The target was the archaeal DNA-directed RNA polymerase subunit Rpo5: MLKTEILQHNLVPEHTILSDEEAEKVLLDMNITEDQLPKILPNDPVVKAIEAKEGDILKITTKSQTAGIFVKYRIVRR

The starting binder was a nanobody, numbered sequentially along its chain: QVQLQESGGGLVQTGGSLRLSCKASGRDFSNYAMAWSRQAPGKQREFVASISRSGSLIYYSGSVKGRFTVSRDNAKETVYLQMNDLKPEDSAVYYCAARRGPTGLQNLDAYDYWGRGTQVTVSS

Modelled complex:
Amino acid sequence: MLKTEILQHNLVPEHTILSDEEAEKVLLDMNITEDQLPKILPNDPVVKAIEAKEGDILKITTKSQTAGIFVKYRIVRR
Amino acid sequence: QVQLQESGGGLVQTGGSLRLSCKASGRDFSNYAMAWSRQAPGKQREFVASISRSGSLIYYSGSVKGRFTVSRDNAKETVYLQMNDLKPEDSAVYYCAARRGPTGLQNLDAYDYWGRGTQVTVSS
């Protein structure tokens, strides 16, 4: 599956890479550190598709027709 | 892996200036946040300044804010510390440090790679 095709698949939530400023704000707002975030591996197909690097923090947005919008965060780490 | 080498230290009079450089060798310098720390004899290591991967976030300890400026040049794989209005209490070995990722910039324990240090001595 091509990178753009995997990102457009209906079952794959939107993944975006946070800027340094966004990452700092998110962790401060949650009162946690990077070590407390769930991980996603660098070789994950979505990580490869968006060209995220080890250390990047990803914002994962899921839209449900019935439950609305859900946001969670993961860090790219082995 | 990244290796770090500081330079630019020396002896300077109170009120003087020095510019420290930290040259990185290895891959992926632009994905590292960088920090400066210092340690005087008999004292604990102290956070001085840090700069995020892009340079967009910069932090200083209260003791150096307004006098020191951290900057980076990703093309030269180098981070700098411009030290102005130096005081005897600034005398220390200054160390450069690196970590991957966007946050934890003021926590020295989060930095994985460290240089050997450069001595700064400020005379009265």

All structures here were computed, and every verdict on binding is a prediction from a modeled interface rather than a measurement.

The first variant changed binder tyrosine 59 to lysine and arginine 100 to valine, and it ranked higher than the starting design. In CDR2, a hydrogen bond to the target's helical Glu24 became a salt bridge. In CDR3, valine lay against target Glu54 where arginine had paired with its charge. Binder Asp28 also lost its salt bridge to target Lys53. Neither replacement could be credited alone, and both entered the parent sequence.

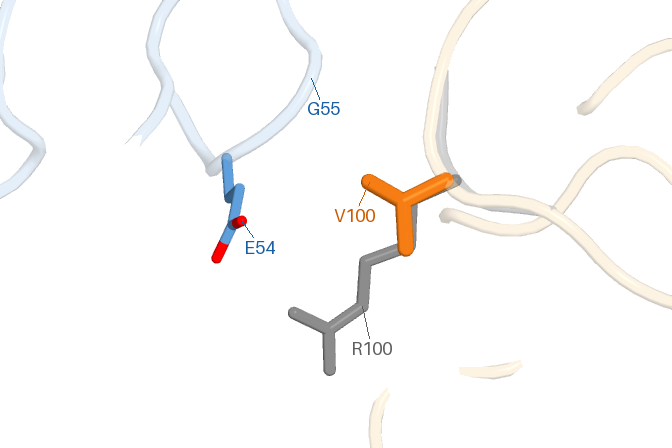
Arginine 100 to valine beside target Glu54 and Gly55, with the old side chain gray, the new one orange and target residues blue. In every panel, a dashed line is a polar contact in that particular model; the description keeps to bonds found in a majority of the models.

Changing arginine 99 to lysine and glycine 101 to glutamine gave a far lower rank. In CDR3, Arg99 had formed a salt bridge with target Glu34, and Gly101 had just grazed target Glu34 and Gly55. The variant could not be docked reliably, leaving no new contacts to interpret.

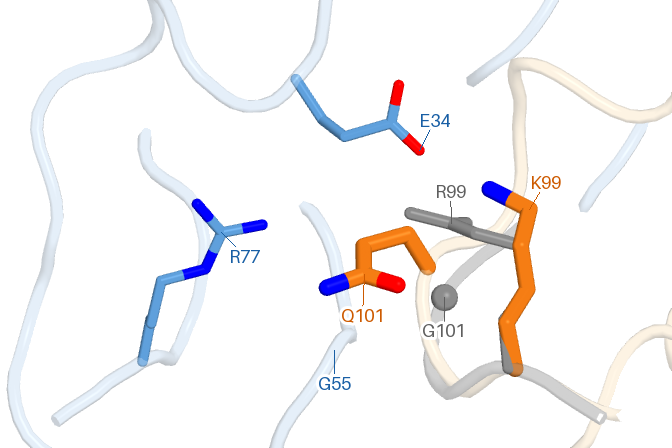
Glycine 101 to glutamine and arginine 99 to lysine, with target Glu34, Gly55 and Arg77.

With asparagine 31 to isoleucine, in CDR1, the nanobody was predicted to bind far better. Isoleucine gave up a hydrogen bond to the backbone of target Glu54 but still rested against target Lys53. Binder Asp28 regained its salt bridge to that lysine and Ser30 added a hydrogen bond, although Arg27 now approached the like-charged target Arg78. A hydrophobic side chain plausibly suited the lysine's aliphatic stem while its polar neighbors engaged the tip. This became the parent sequence.

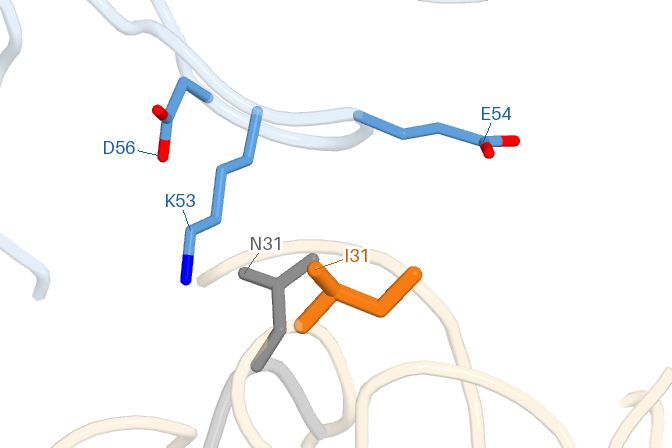
Asparagine 31 to isoleucine, with target Lys53, Glu54 and Asp56.

The combination of aspartate 28 to alanine and isoleucine 31 to threonine ranked far below the parent sequence. Alanine made no lasting contact, threonine merely brushed target Glu54, and binder Ser30 lost its hydrogen bond. All three contacts with target Lys53 were gone, which probably explained the drop.

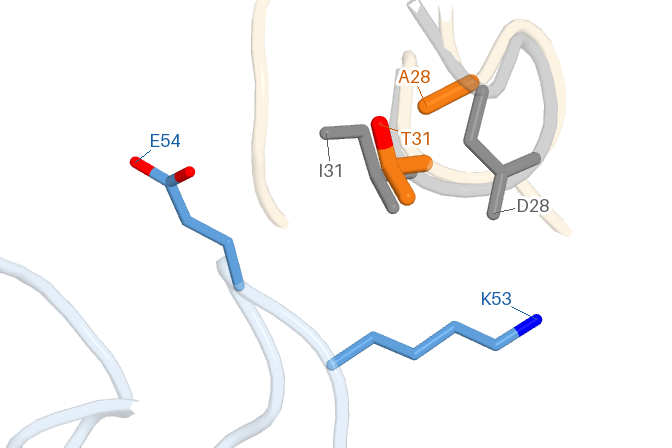
Isoleucine 31 to threonine and aspartate 28 to alanine, with target Lys53 and Glu54.

Aspartate 28 to tyrosine, together with arginine 99 to tyrosine, was predicted to bind far worse. Neutral rings replaced the charged partners of target Lys53 and Glu34, and no dependable binding mode emerged. Either the lost charges or the added bulk could have been responsible.

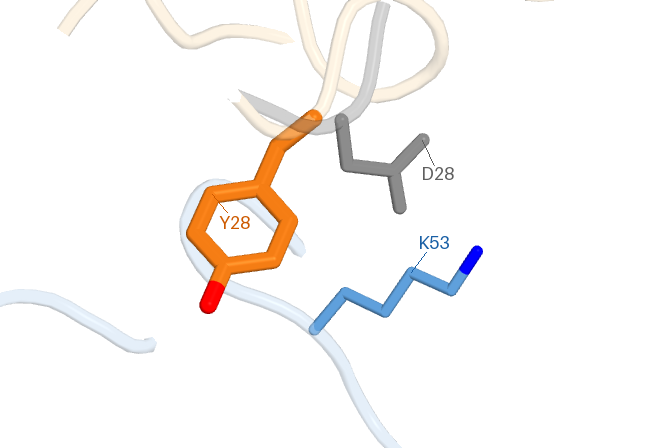
Aspartate 28 to tyrosine near target Lys53, with the variant laid onto the earlier design's pose.

A variant carrying threonine 103 to leucine and aspartate 112 to arginine, both in CDR3, ranked lower. Thr103 had nestled against target Ala23, Glu24, Leu27 and Glu34, hydrogen bonding to Glu34 through both backbone and side chain. Leucine, larger and without a hydroxyl, retained only the Glu24 contact. Position 112 had no persistent target contact in either form, making leucine the likelier cause.

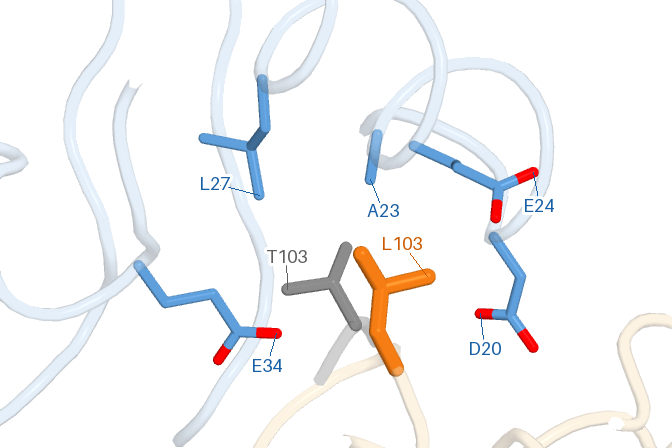
Threonine 103 to leucine, with target Asp20, Ala23, Glu24, Leu27 and Glu34.

Predicted binding was far worse after proline 102 to valine. This CDR3 proline had fitted among target Asp20, Ala23, Glu34 and Ile57. Valine kept the two hydrophobic partners and made a backbone hydrogen bond to Glu34, but lost Asp20, as did the backbone of binder Arg53. The rigid ring may have held a loop shape that let CDR2 and CDR3 engage together.

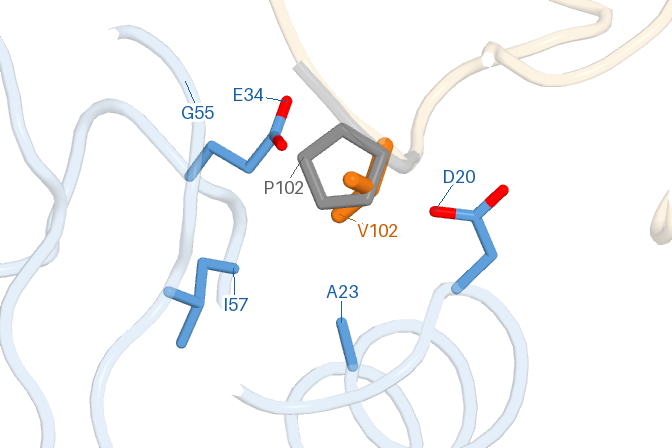
Proline 102 to valine, with target Asp20, Ala23, Glu34, Gly55 and Ile57.

Serine 52 to asparagine, in CDR2, also ranked far lower. Asparagine preserved the hydrogen bond to target Asp20 but not the close packing. The backbones of binder Arg53 and Ser54 both lost their bonds to that aspartate, and the bridge from binder Asp28 to target Lys53 disappeared. The larger side chain apparently disturbed a tight cradle around the Asp20 carboxylate.

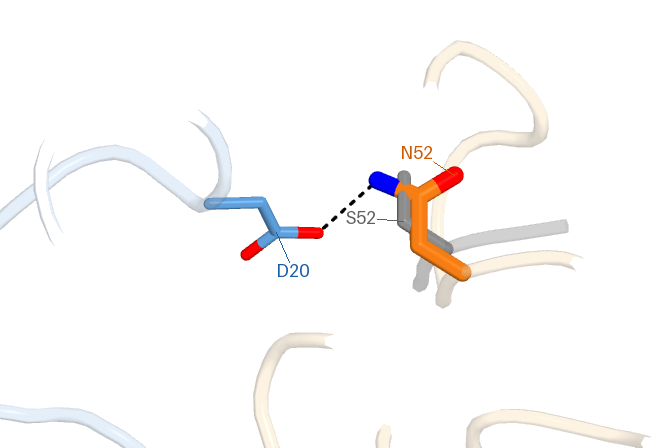
Serine 52 to asparagine, with target Asp20.

The variant with serine 56 to lysine was predicted to bind worse. This CDR2 serine had hydrogen bonded to target Glu21, whereas lysine hardly reached it. Despite the complementary charge, no salt bridge formed, perhaps because the long, flexible chain placed its amine poorly.

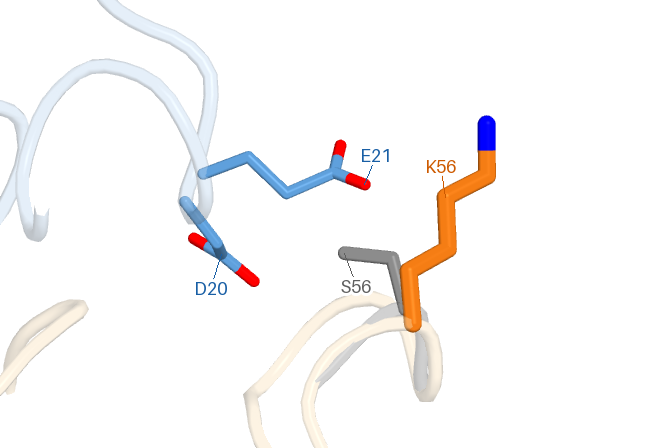
Serine 56 to lysine, with target Asp20 and Glu21.

Threonine 103 to proline ranked far beneath the parent sequence, and its placement on the target was uncertain. Proline has neither a hydroxyl nor a backbone NH, so it was unlikely to reproduce threonine's hydrogen bonds to target Glu34. It may also have distorted the loop beside binder Pro102.

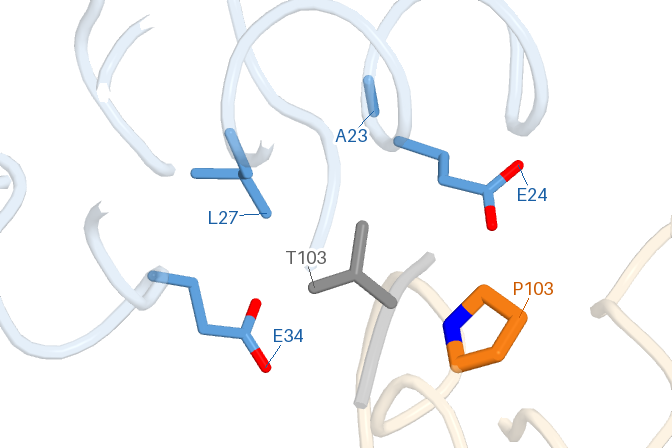
Threonine 103 to proline, with target Ala23, Glu24, Leu27 and Glu34.

Replacing glycine 101 with threonine was predicted to make binding far worse. Threonine gained a hydrogen bond to target Glu34, and binder Arg99 gained a salt bridge to target Asp35. However, binder Pro102 came away from Glu34, Thr103 from target Leu27, and the Arg53 backbone from target Asp20. A side chain here seemed to displace the CDR3 tip, costing more than the polar contacts returned.

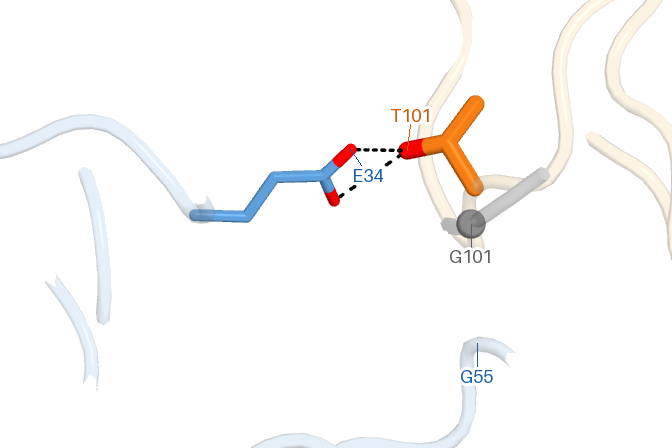
Glycine 101 to threonine, with target Glu34 and Gly55.

Arginine 27 to asparagine left the rank about the same, and the parent sequence was kept. This CDR1 arginine had bridged to target Glu54 while sitting near target Arg78, and asparagine engaged neither. The lost attraction and the relieved repulsion may have roughly canceled.

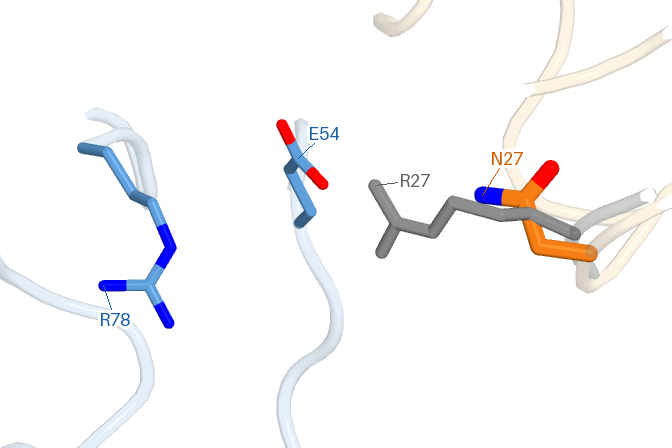
Arginine 27 to asparagine, with target Glu54 and Arg78.

Pairing isoleucine 31 to arginine with threonine 103 to isoleucine sent the rank far lower. The first put a positive charge where the binder had packed against target Lys53, and the second removed the hydroxyl bonded to target Glu34. Without a trustworthy docked structure, both remained only plausible explanations.

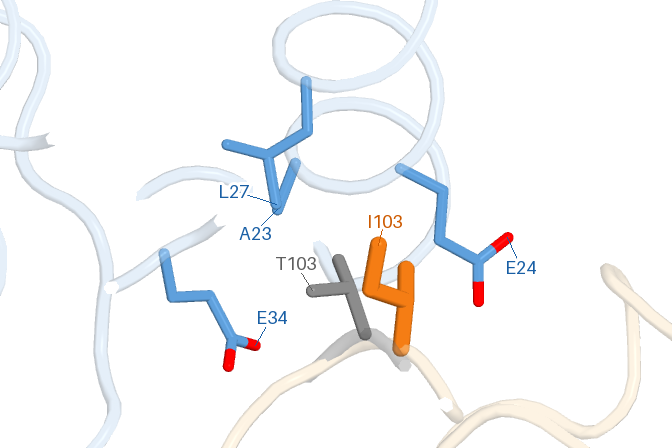
Threonine 103 to isoleucine, with target Ala23, Glu24, Leu27 and Glu34.

Serine 54 to arginine plus glycine 101 to alanine was predicted to bind worse. In CDR2, Arg54 traded serine's side-chain hydrogen bond for salt bridges to target Asp20 and Asp56, but binder Arg53 lost both its bridge and its backbone bond to Asp20. Similarly, Ala101 packed against target Glu34 while binder Pro102 lost that contact. Both replacements appeared to take over a neighbor's role, and their effects could not be separated.

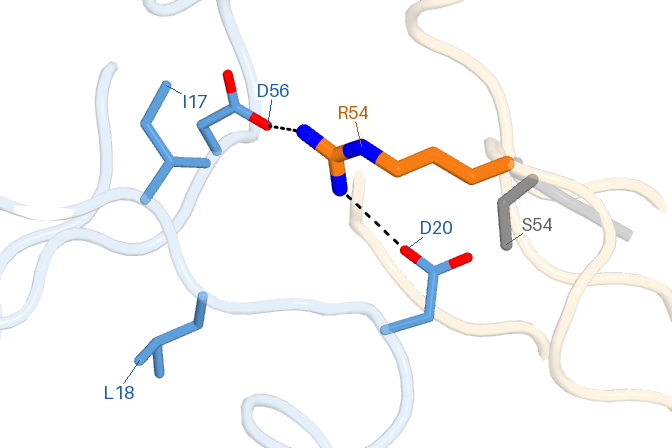
Serine 54 to arginine, with target Ile17, Leu18, Asp20 and Asp56.

On its own, leucine 57 to arginine ranked far lower. Like leucine, the arginine lay across target Asp20, Glu21 and Glu24 from CDR2, and it added a salt bridge to Glu24. Binder Ser30 and the Arg53 backbone lost their hydrogen bonds to target Lys53 and Asp20, respectively. That suggested a shifted fit, though the contacts did not fully explain so large a drop.

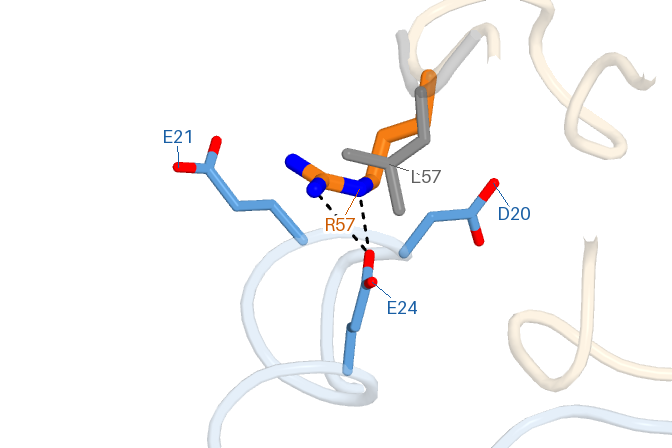
Leucine 57 to arginine, with target Asp20, Glu21 and Glu24.

A variant combining serine 52 to isoleucine and leucine 57 to phenylalanine was predicted to bind far worse, and yielded no convincing complex. It removed a hydroxyl bonded to target Asp20 and enlarged two side chains facing the same helix, which may have crowded CDR2.

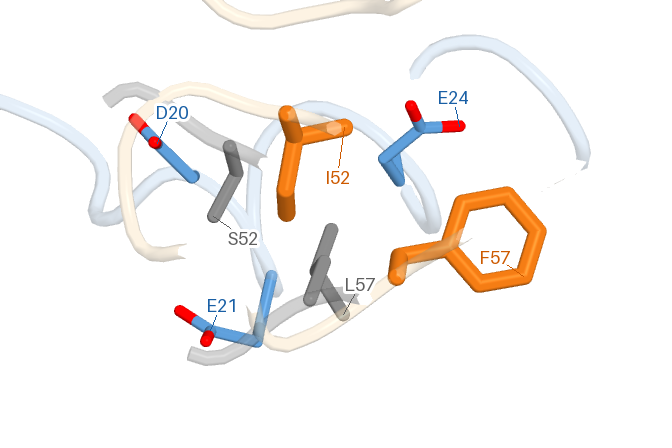
Leucine 57 to phenylalanine and serine 52 to isoleucine, with target Asp20, Glu21 and Glu24.

Arginine 99 to lysine, now alone, ranked about level with the parent sequence and was not adopted. Lysine kept the salt bridge to target Glu34 and avoided the like-charged target Arg77, while binder Pro102 lost its Glu34 contact. This tolerance pointed to glutamine 101 as the problem in the earlier pair, although the parent sequence had since changed.

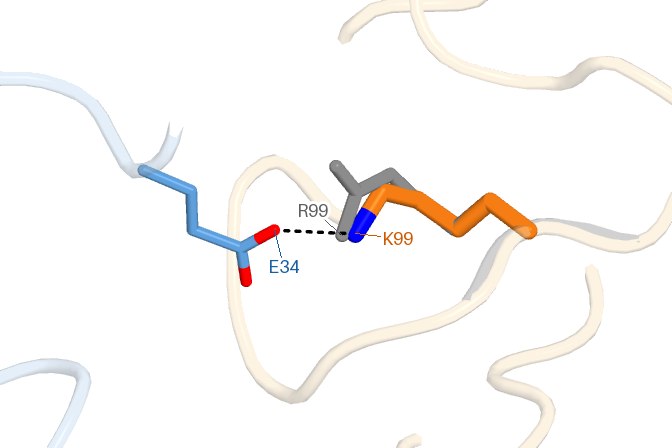
Arginine 99 to lysine, with target Glu34.

The best design carried asparagine 31 to isoleucine, tyrosine 59 to lysine and arginine 100 to valine. It had a confidently modeled interface and was predicted to bind far better than the start: QVQLQESGGGLVQTGGSLRLSCKASGRDFSIYAMAWSRQAPGKQREFVASISRSGSLIKYSGSVKGRFTVSRDNAKETVYLQMNDLKPEDSAVYYCAARVGPTGLQNLDAYDYWGRGTQVTVSS

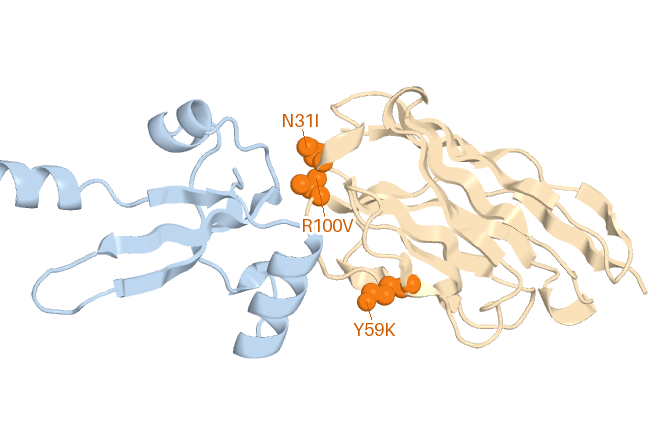
The whole final complex, with the target pale blue, the binder pale orange and side chains that differ from the start as orange spheres.

Overall, the predictions favored a close fit at three sites. Target Lys53 was best served by a hydrophobic binder residue at 31, supported by Asp28 and Ser30. The acidic helix bearing target Asp20, Glu21 and Glu24 suited small serines at binder positions 52, 54 and 56, with Arg53 and Leu57 alongside. Lys59 paired with Glu24, though its benefit was seen only together with Val100. Around target Ala23, Leu27, Glu34 and Ile57, the models preferred binder Gly101, Pro102 and Thr103, with either arginine or lysine at 99. The predictions argued against any side chain at 101, extra bulk at 52, loss of the hydroxyl at 103, and further positive charges in CDR2 that displaced existing hydrogen bonds.